The target is the plasmid stabilization system protein from Conexibacter: MPEIRVAAAAAEDLRELILTHELPPDTPQRVAGRLSPLRRFPKLGPALDGRWAGTRYVLGPWSWLVIVYEYDASADVVTVLTMRDARRVDAPTSS

The starting binder is a nanobody, numbered sequentially along its chain: QVQLQESGGGLVQAGSSLRLACAATGSISSINQMGWYRQAPGKQRGMVAIIKKGGGTFYADSVKGRFTISRDNAKNTVYLQMNSLKPEDTATYYCHANSVSSSGDRLYASDYWGQGTQVTVSS

Here is the predicted structure of the unmutated complex.
Amino acid sequence: MPEIRVAAAAAEDLRELILTHELPPDTPQRVAGRLSPLRRFPKLGPALDGRWAGTRYVLGPWSWLVIVYEYDASADVVTVLTMRDARRVDAPTSS
Amino acid sequence: QVQLQESGGGLVQAGSSLRLACAATGSISSINQMGWYRQAPGKQRGMVAIIKKGGGTFYADSVKGRFTISRDNAKNTVYLQMNSLKPEDTATYYCHANSVSSSGDRLYASDYWGQGTQVTVSS
């Protein structure tokens, strides 16, 4: 089973999001729950492109929270790199 | 903007098969992942099966070997073939799609849910 590591920047991102979005105190446990399938399926997350090439994502406990990770198959290690507020850009329009 | 339309639910006896379909319309080229989730009364919504844009599939342990997720790209439709149905498979089944895109450093996420289709398996 792969080891899951959380980079310091990702942990800091989560702490900042908890403050700025007033998230529940159990948010770290909910995030860990969203990461746990990666222990069985490290390639579960779809690949990102552009300057994010080489990374994958899973959605957090809220769909606006994108958890970005990489998987090193040779080391069998998942590393969570960052967590981002990625609010939807789909704006409702009547025109 | 993506709309998801589920179909194929119903009442069947244990051991029967059903095939669910989820048709996607709208801005579908950006969808990275589609899947099926289910929720029985008094339980949390749980993953059943997921298919990624590149074709990779993933299944909950409780359905592996009995359910098959597939996609018809020409019809923009994802299917869930459910074989050897058991009463514990009784639930509302929801289609889900998500996309994450980037512009420079910025990430943008959208996810979409269907309205659900009921599957009831009687003994």

All structures and outcomes here are computed predictions, and none has been confirmed by experiment.

What does Gln33→Met do in the binder's CDR1? It is predicted to improve binding, and this variant becomes the parent, the design on which further mutations are made. Both side chains rest against target Pro46, so the contacts do not explain the gain.

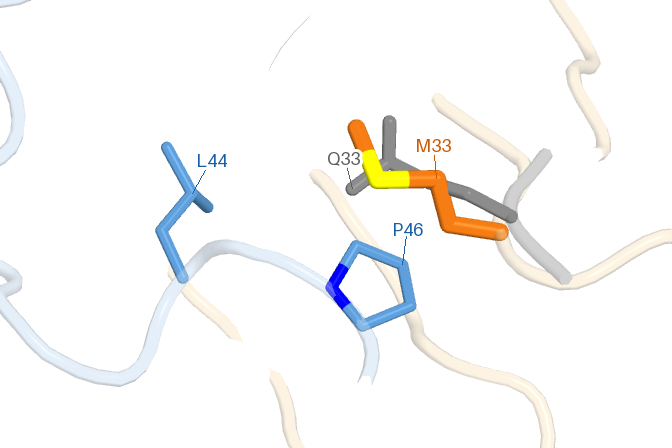
Gln33→Met near target Leu44 and Pro46, with the old side chain gray, the new one orange and target residues blue. The close-ups each come from a single predicted structure, whose polar contacts are dashed; a bond that most other predictions lack is treated as absent in the text.

How does the parent respond to Asn32→Arg + Phe58→Gly? The modelled interaction gets much weaker, and the pair is dropped. Asn32 hydrogen-bonds to target Tyr57 and touches Pro46, while Phe58 in CDR2 lies against target Phe41, Lys43 and Leu44. The variant cannot be placed reliably, but arginine may be too long for the first site, and glycine leaves no side chain for the second.

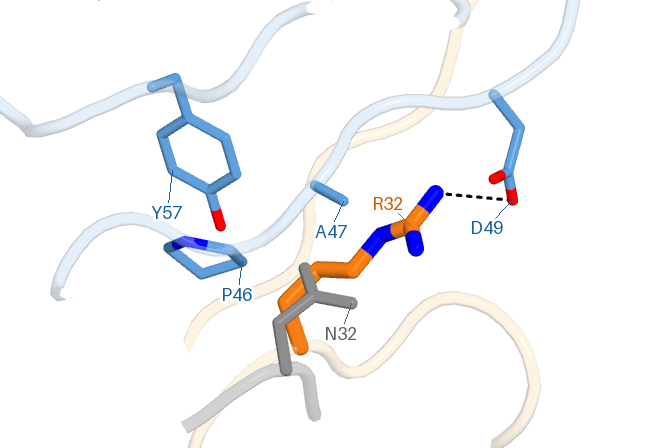
Asn32→Arg beside target Pro46, Asp49 and Tyr57.

What follows from Gly104→Ser + Leu107→Ser + Asp111→Asn in CDR3? Together they are expected to hurt badly. In the parent, Gly104 makes a backbone hydrogen bond to target Trp52, Leu107 nestles among target Trp52, Val66 and Arg84, and Asp111 bonds to target Ser63 and pairs with Arg88. The new arrangement is uncertain; lost hydrophobic bulk, charge or backbone freedom could each contribute.

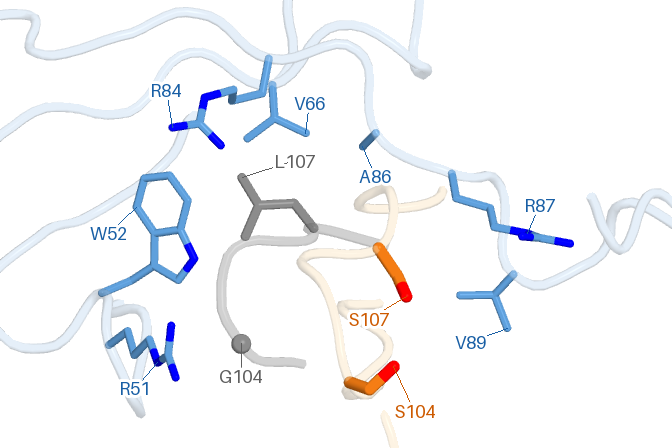
Leu107→Ser and Gly104→Ser overlaid on the parent's pose, near target Trp52, Val66 and Arg84.

Does Asn32→Gly + Leu107→Met help or hurt? It is predicted to impair binding severely. Met107 keeps leucine's partners and adds target Val68, but Gly32 only grazes target Pro46 and Tyr57, without asparagine's hydrogen bond. The bonds from binder Ser102 to target Asp49 and from binder Gly104 to target Trp52 also vanish, so the losses probably outweigh the added contact.

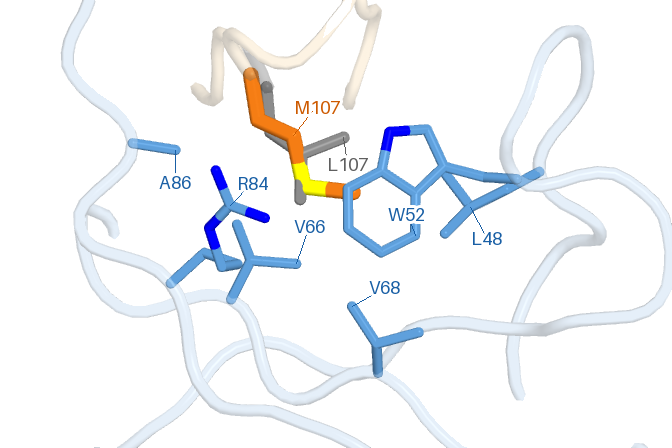
Leu107→Met among target Trp52, Val66, Val68 and Arg84.

What about Asp105→Glu + Ala109→Gly? This round makes the modelled interaction far weaker. Glu105 preserves the salt bridge to target Arg51 and the backbone hydrogen bond to Arg84. Gly109, however, loses alanine's backbone pairing with target Arg87, and binder Asp111 no longer bonds to target Ser63. Glycine may loosen this stretch of CDR3, though neither mutation is tested alone.

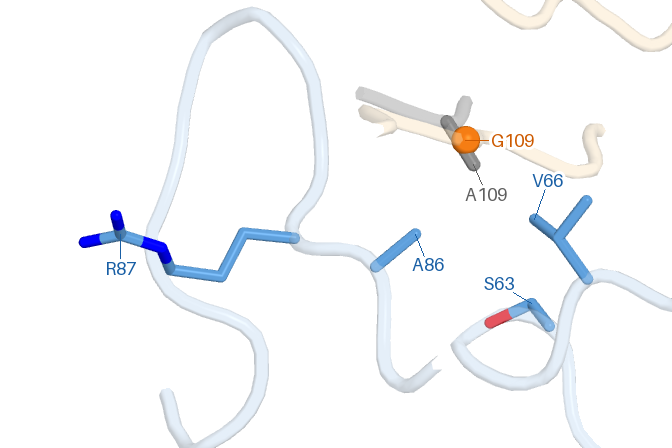
Ala109→Gly near target Ser63, Ala86 and Arg87.

How does Gly104→Pro + Ala109→Leu fare? The pair is expected to hurt greatly, and no dependable complex emerges. Both original residues work through backbone hydrogen bonds, to target Trp52 and Arg87 respectively. Proline restricts the backbone and leucine needs more room, so either could disturb the loop's fit.

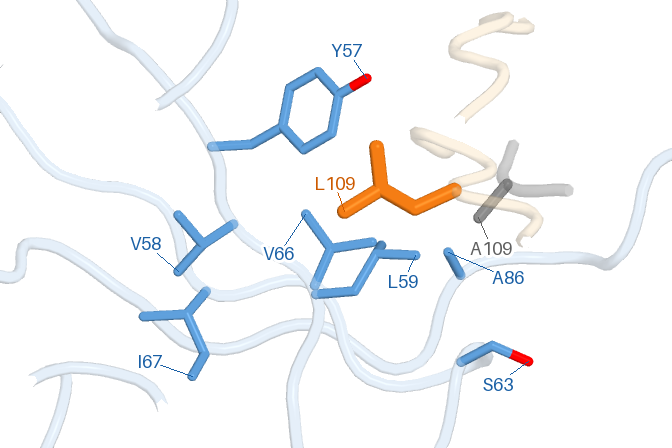
Ala109→Leu overlaid on the parent's pose, near target Leu59, Ser63, Val66 and Ala86.

What is the effect of Asn32→Glu + Tyr59→His + Leu107→Trp? Predicted binding is sharply impaired, leaving the binder's position unresolved. Binder Tyr59 only brushes target Phe41, so the other sites are likelier causes. Glutamate may not reproduce asparagine's bond to target Tyr57, and tryptophan may overfill the space beside target Trp52 and Val66.

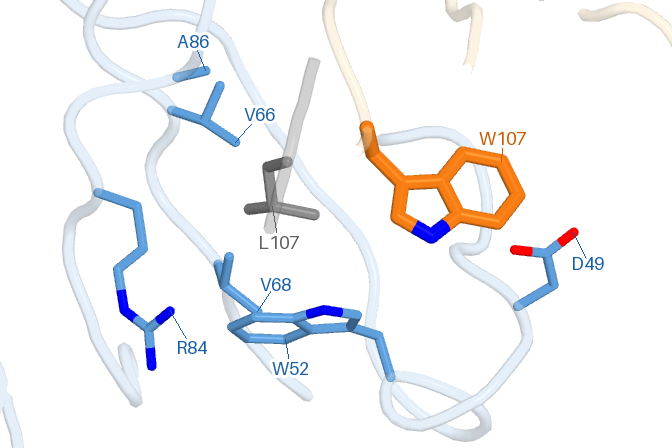
Leu107→Trp overlaid on the parent's pose, among target Trp52, Val66, Val68 and Arg84.

Where does Lys52→Asp + Val100→Ile lead? The modelled interaction becomes much weaker. Binder Lys52 hydrogen-bonds to the backbone of target Lys43 but sits near the positive Arg56, so an acid might seem suitable. Val100 fits against target Leu48, Tyr57 and Val66, where even one more carbon could crowd. Without a trustworthy structure, the cause stays open.

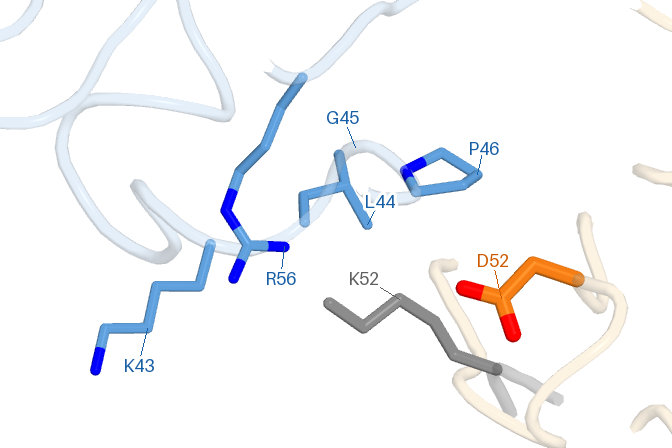
Lys52→Asp near target Lys43, Leu44, Pro46 and Arg56.

What happens with Lys52→Leu + Ser102→Thr + Leu107→Phe? The trio is expected to help and becomes the parent. Leu52 gives up the bond to target Lys43, keeps touching Pro46 and removes a positive charge near Arg56. Thr102 trades a hydrogen bond to target Asp49 for contact with target Trp52. Phe107 retains leucine's partners, reaches target Val68 and Ala86, and gains a backbone bond with Arg87. Fuller hydrophobic packing is a plausible reason, but no single mutation can take the credit.

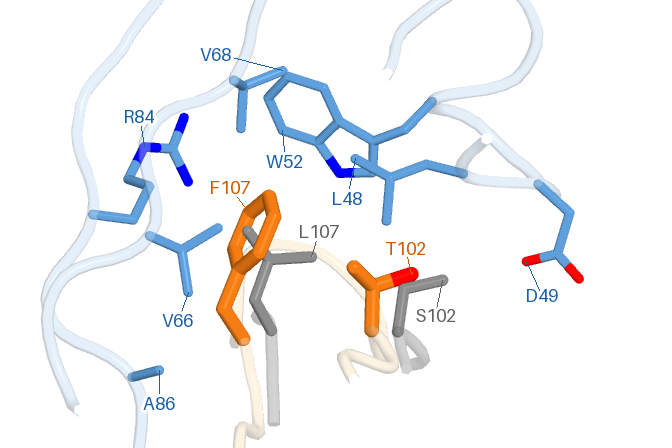
Leu107→Phe and Ser102→Thr with target Asp49, Trp52, Val66, Val68, Arg84 and Ala86.

How does this parent take Leu52→Val + Phe107→Val + Tyr108→Trp? These mutations are predicted to impair binding heavily, with no reliable placement. Valine may be too short to reach target Pro46 from position 52 or to fill phenylalanine's site at 107. Tryptophan also adds bulk where Tyr108 meets target Arg87 and Val89.

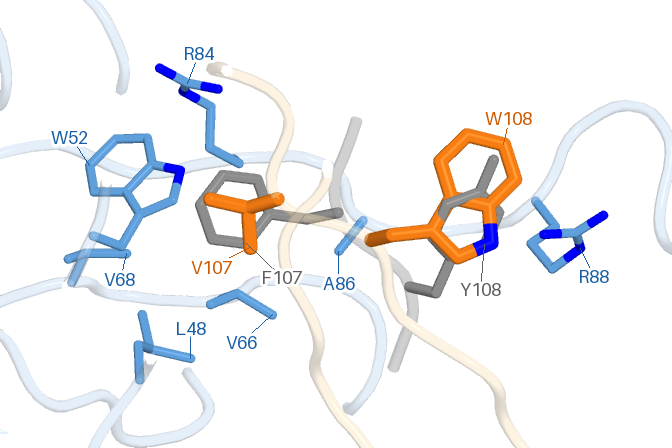
Phe107→Val and Tyr108→Trp near target Trp52, Val66, Ala86 and Arg88.

What does Val100→Trp do on its own? It is expected to hurt a great deal. Valine sits among target Leu48, Tyr57 and Val66 and makes a backbone hydrogen bond to Tyr57. The variant's contacts are uncertain, but this single mutation suggests a snug site with no room for an indole ring.

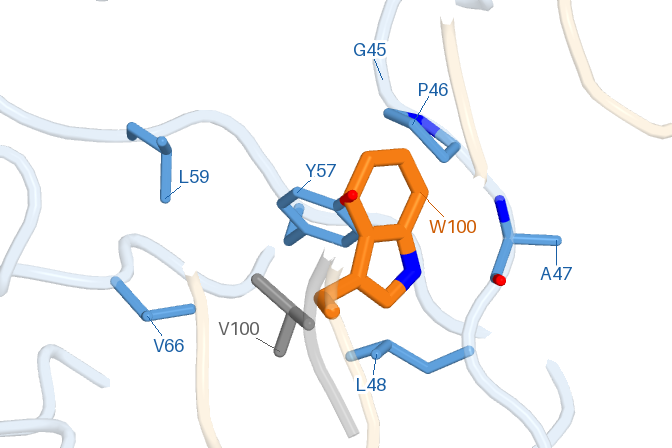
Val100→Trp overlaid on the parent's pose, among target Leu48, Tyr57 and Val66.

And Arg106→Tyr + Phe107→Tyr? The modelled interaction weakens drastically, and the docking is unclear. Replacing Arg106 removes a like charge beside target Arg87 but may sacrifice their contact. At 107, tyrosine could push a hydroxyl toward nonpolar target Val66 and Val68, which is costly without a hydrogen-bond partner.

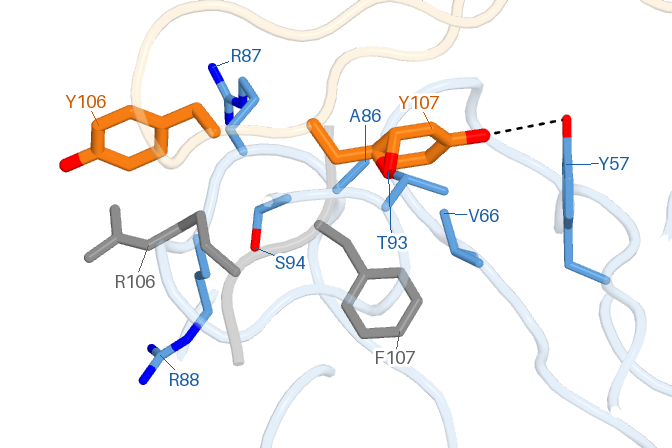
Phe107→Tyr and Arg106→Tyr near target Val66, Ala86 and Arg87.

What comes of Ile50→Lys in CDR2? It is predicted to impair binding strongly. Isoleucine leans on target Leu44, whereas lysine finds no consistent partner. Binder Met33 and Val100 also lose contact with target Pro46 and Leu48 respectively, and binder Asp111 loses its bond to target Ser63. A charge at this hydrophobic spot appears to unsettle the wider interface.

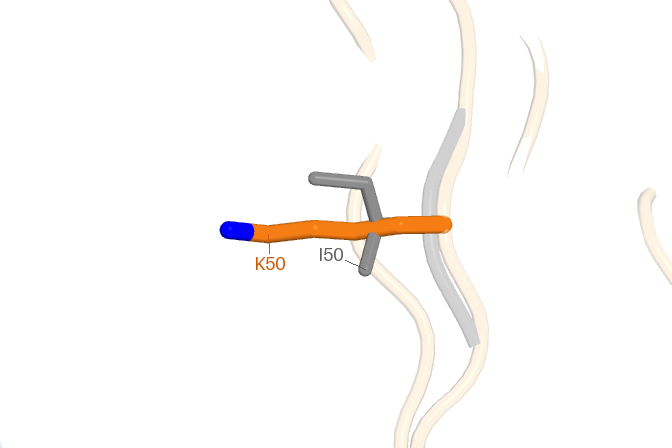
Ile50→Lys, with the parent overlaid on the variant's pose.

Which way does Met33→Gln + Asp111→Glu go? The modelled interaction gets stronger, and both mutations carry forward. The restored Gln33 still touches target Pro46 and now hydrogen-bonds to the backbone of Leu44. Glu111 keeps the contact with target Leu59 and the bond to Ser63. Since methionine was favored in the first round, either the altered surroundings now suit glutamine or Glu111 supplies the gain.

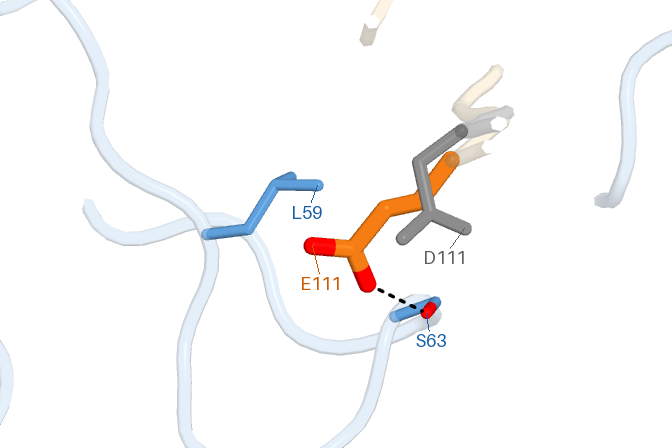
Asp111→Glu beside target Leu59 and Ser63.

What results from Thr102→Val? Predicted binding is essentially unchanged, so the parent keeps threonine. The two similarly shaped side chains both lie against target Trp52, suggesting that the hydroxyl matters little here. Binder Val100 loses contact with target Leu48 at no evident net cost.

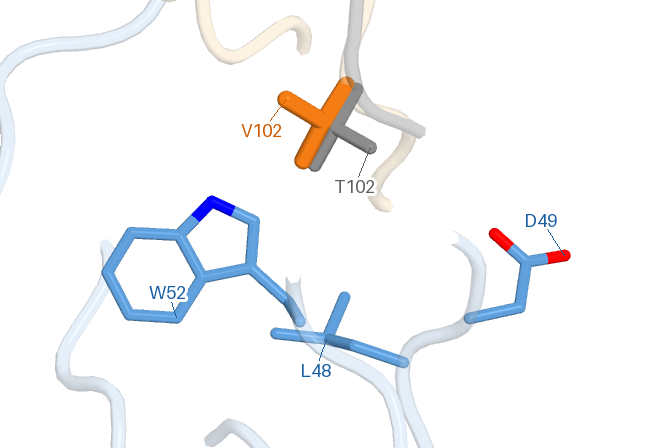
Thr102→Val near target Leu48, Asp49 and Trp52.

How does Tyr108→Glu + Glu111→Asp compare with the parent? It is expected to hurt severely and yields no convincing bound structure. Tyr108 rests against target Arg87 and Pro92, while Glu111 bonds to target Ser63. Aspartate served at 111 in earlier parents, so losing the aromatic ring is the likelier problem, even with an acid placed near arginine.

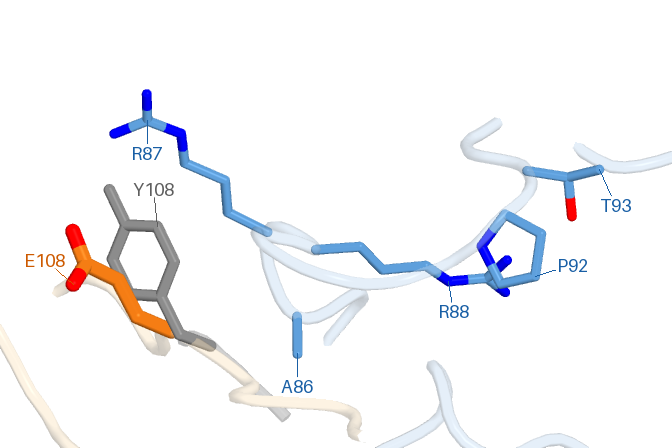
Tyr108→Glu near target Arg87, Arg88 and Pro92.

What does Asn32→Asp + Tyr59→Leu + Tyr108→Met bring? The modelled interaction gets far weaker. Asp32 keeps asparagine's contacts and binder residue 59 remains peripheral, but Met108 merely skims target Ala86, Arg87 and Val89. Although binder Glu111 gains packing against target Ser63, binder Leu52 and Val100 part from target Leu44 and Val66 respectively, and Phe107 loses its backbone bond to target Arg87. The tyrosine ring may help hold CDR3 in place.

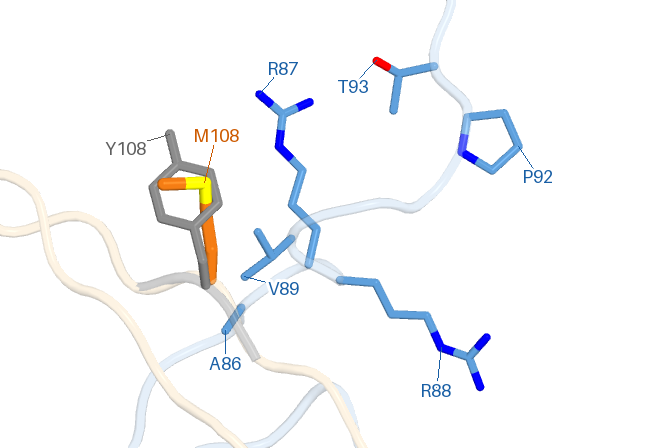
Tyr108→Met near target Ala86, Arg87, Val89 and Pro92.

The best design carries Lys52→Leu + Ser102→Thr + Leu107→Phe + Asp111→Glu and is predicted to bind far better than the starting nanobody, with a confidently modelled interface: QVQLQESGGGLVQAGSSLRLACAATGSISSINQMGWYRQAPGKQRGMVAIILKGGGTFYADSVKGRFTISRDNAKNTVYLQMNSLKPEDTATYYCHANSVSTSGDRFYASEYWGQGTQVTVSS

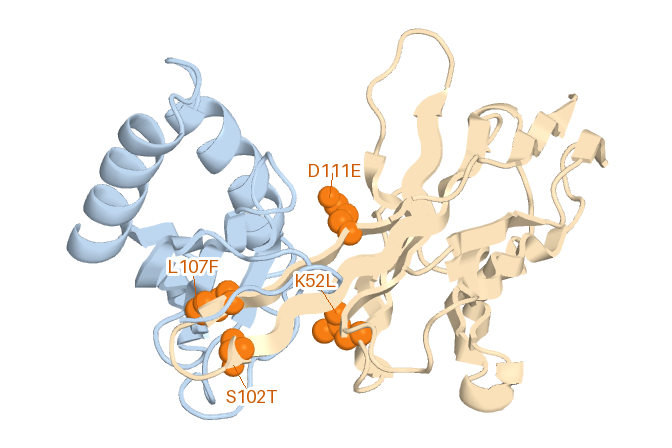
The final complex, with the target pale blue, the binder pale orange and side chains that differ from the start as orange spheres.

The predictions favor a binder that covers two largely hydrophobic patches. On one, binder Ile50, Leu52 and Phe58 meet the surface formed by target Phe41, Leu44 and Pro46. On the other, a compact Val100 fits against target Leu48, Tyr57 and Val66, while Phe107 fills the space by target Trp52, Val66 and Val68. Threonine or valine serves at binder position 102, and tyrosine is preferred at 108, against target Arg87 and Pro92.

Polar contacts frame these patches in the favored design. Binder Asn32 and Asn98 hydrogen-bond to target Tyr57, Gln33 to the target's Leu44 backbone, and Glu111 to target Ser63. Binder Asp61 and Asp105 form salt bridges with target Arg40 and Arg51 respectively, and the small Gly104 and Ala109 in CDR3 supply backbone bonds.

The predictions argue most directly against lysine at binder position 50 and tryptophan at 100. Less certainly, because the mutations come in groups, they also disfavor replacing Asn32, Phe58, Gly104, Tyr108 or Ala109, or giving position 107 a small, polar or oversized side chain.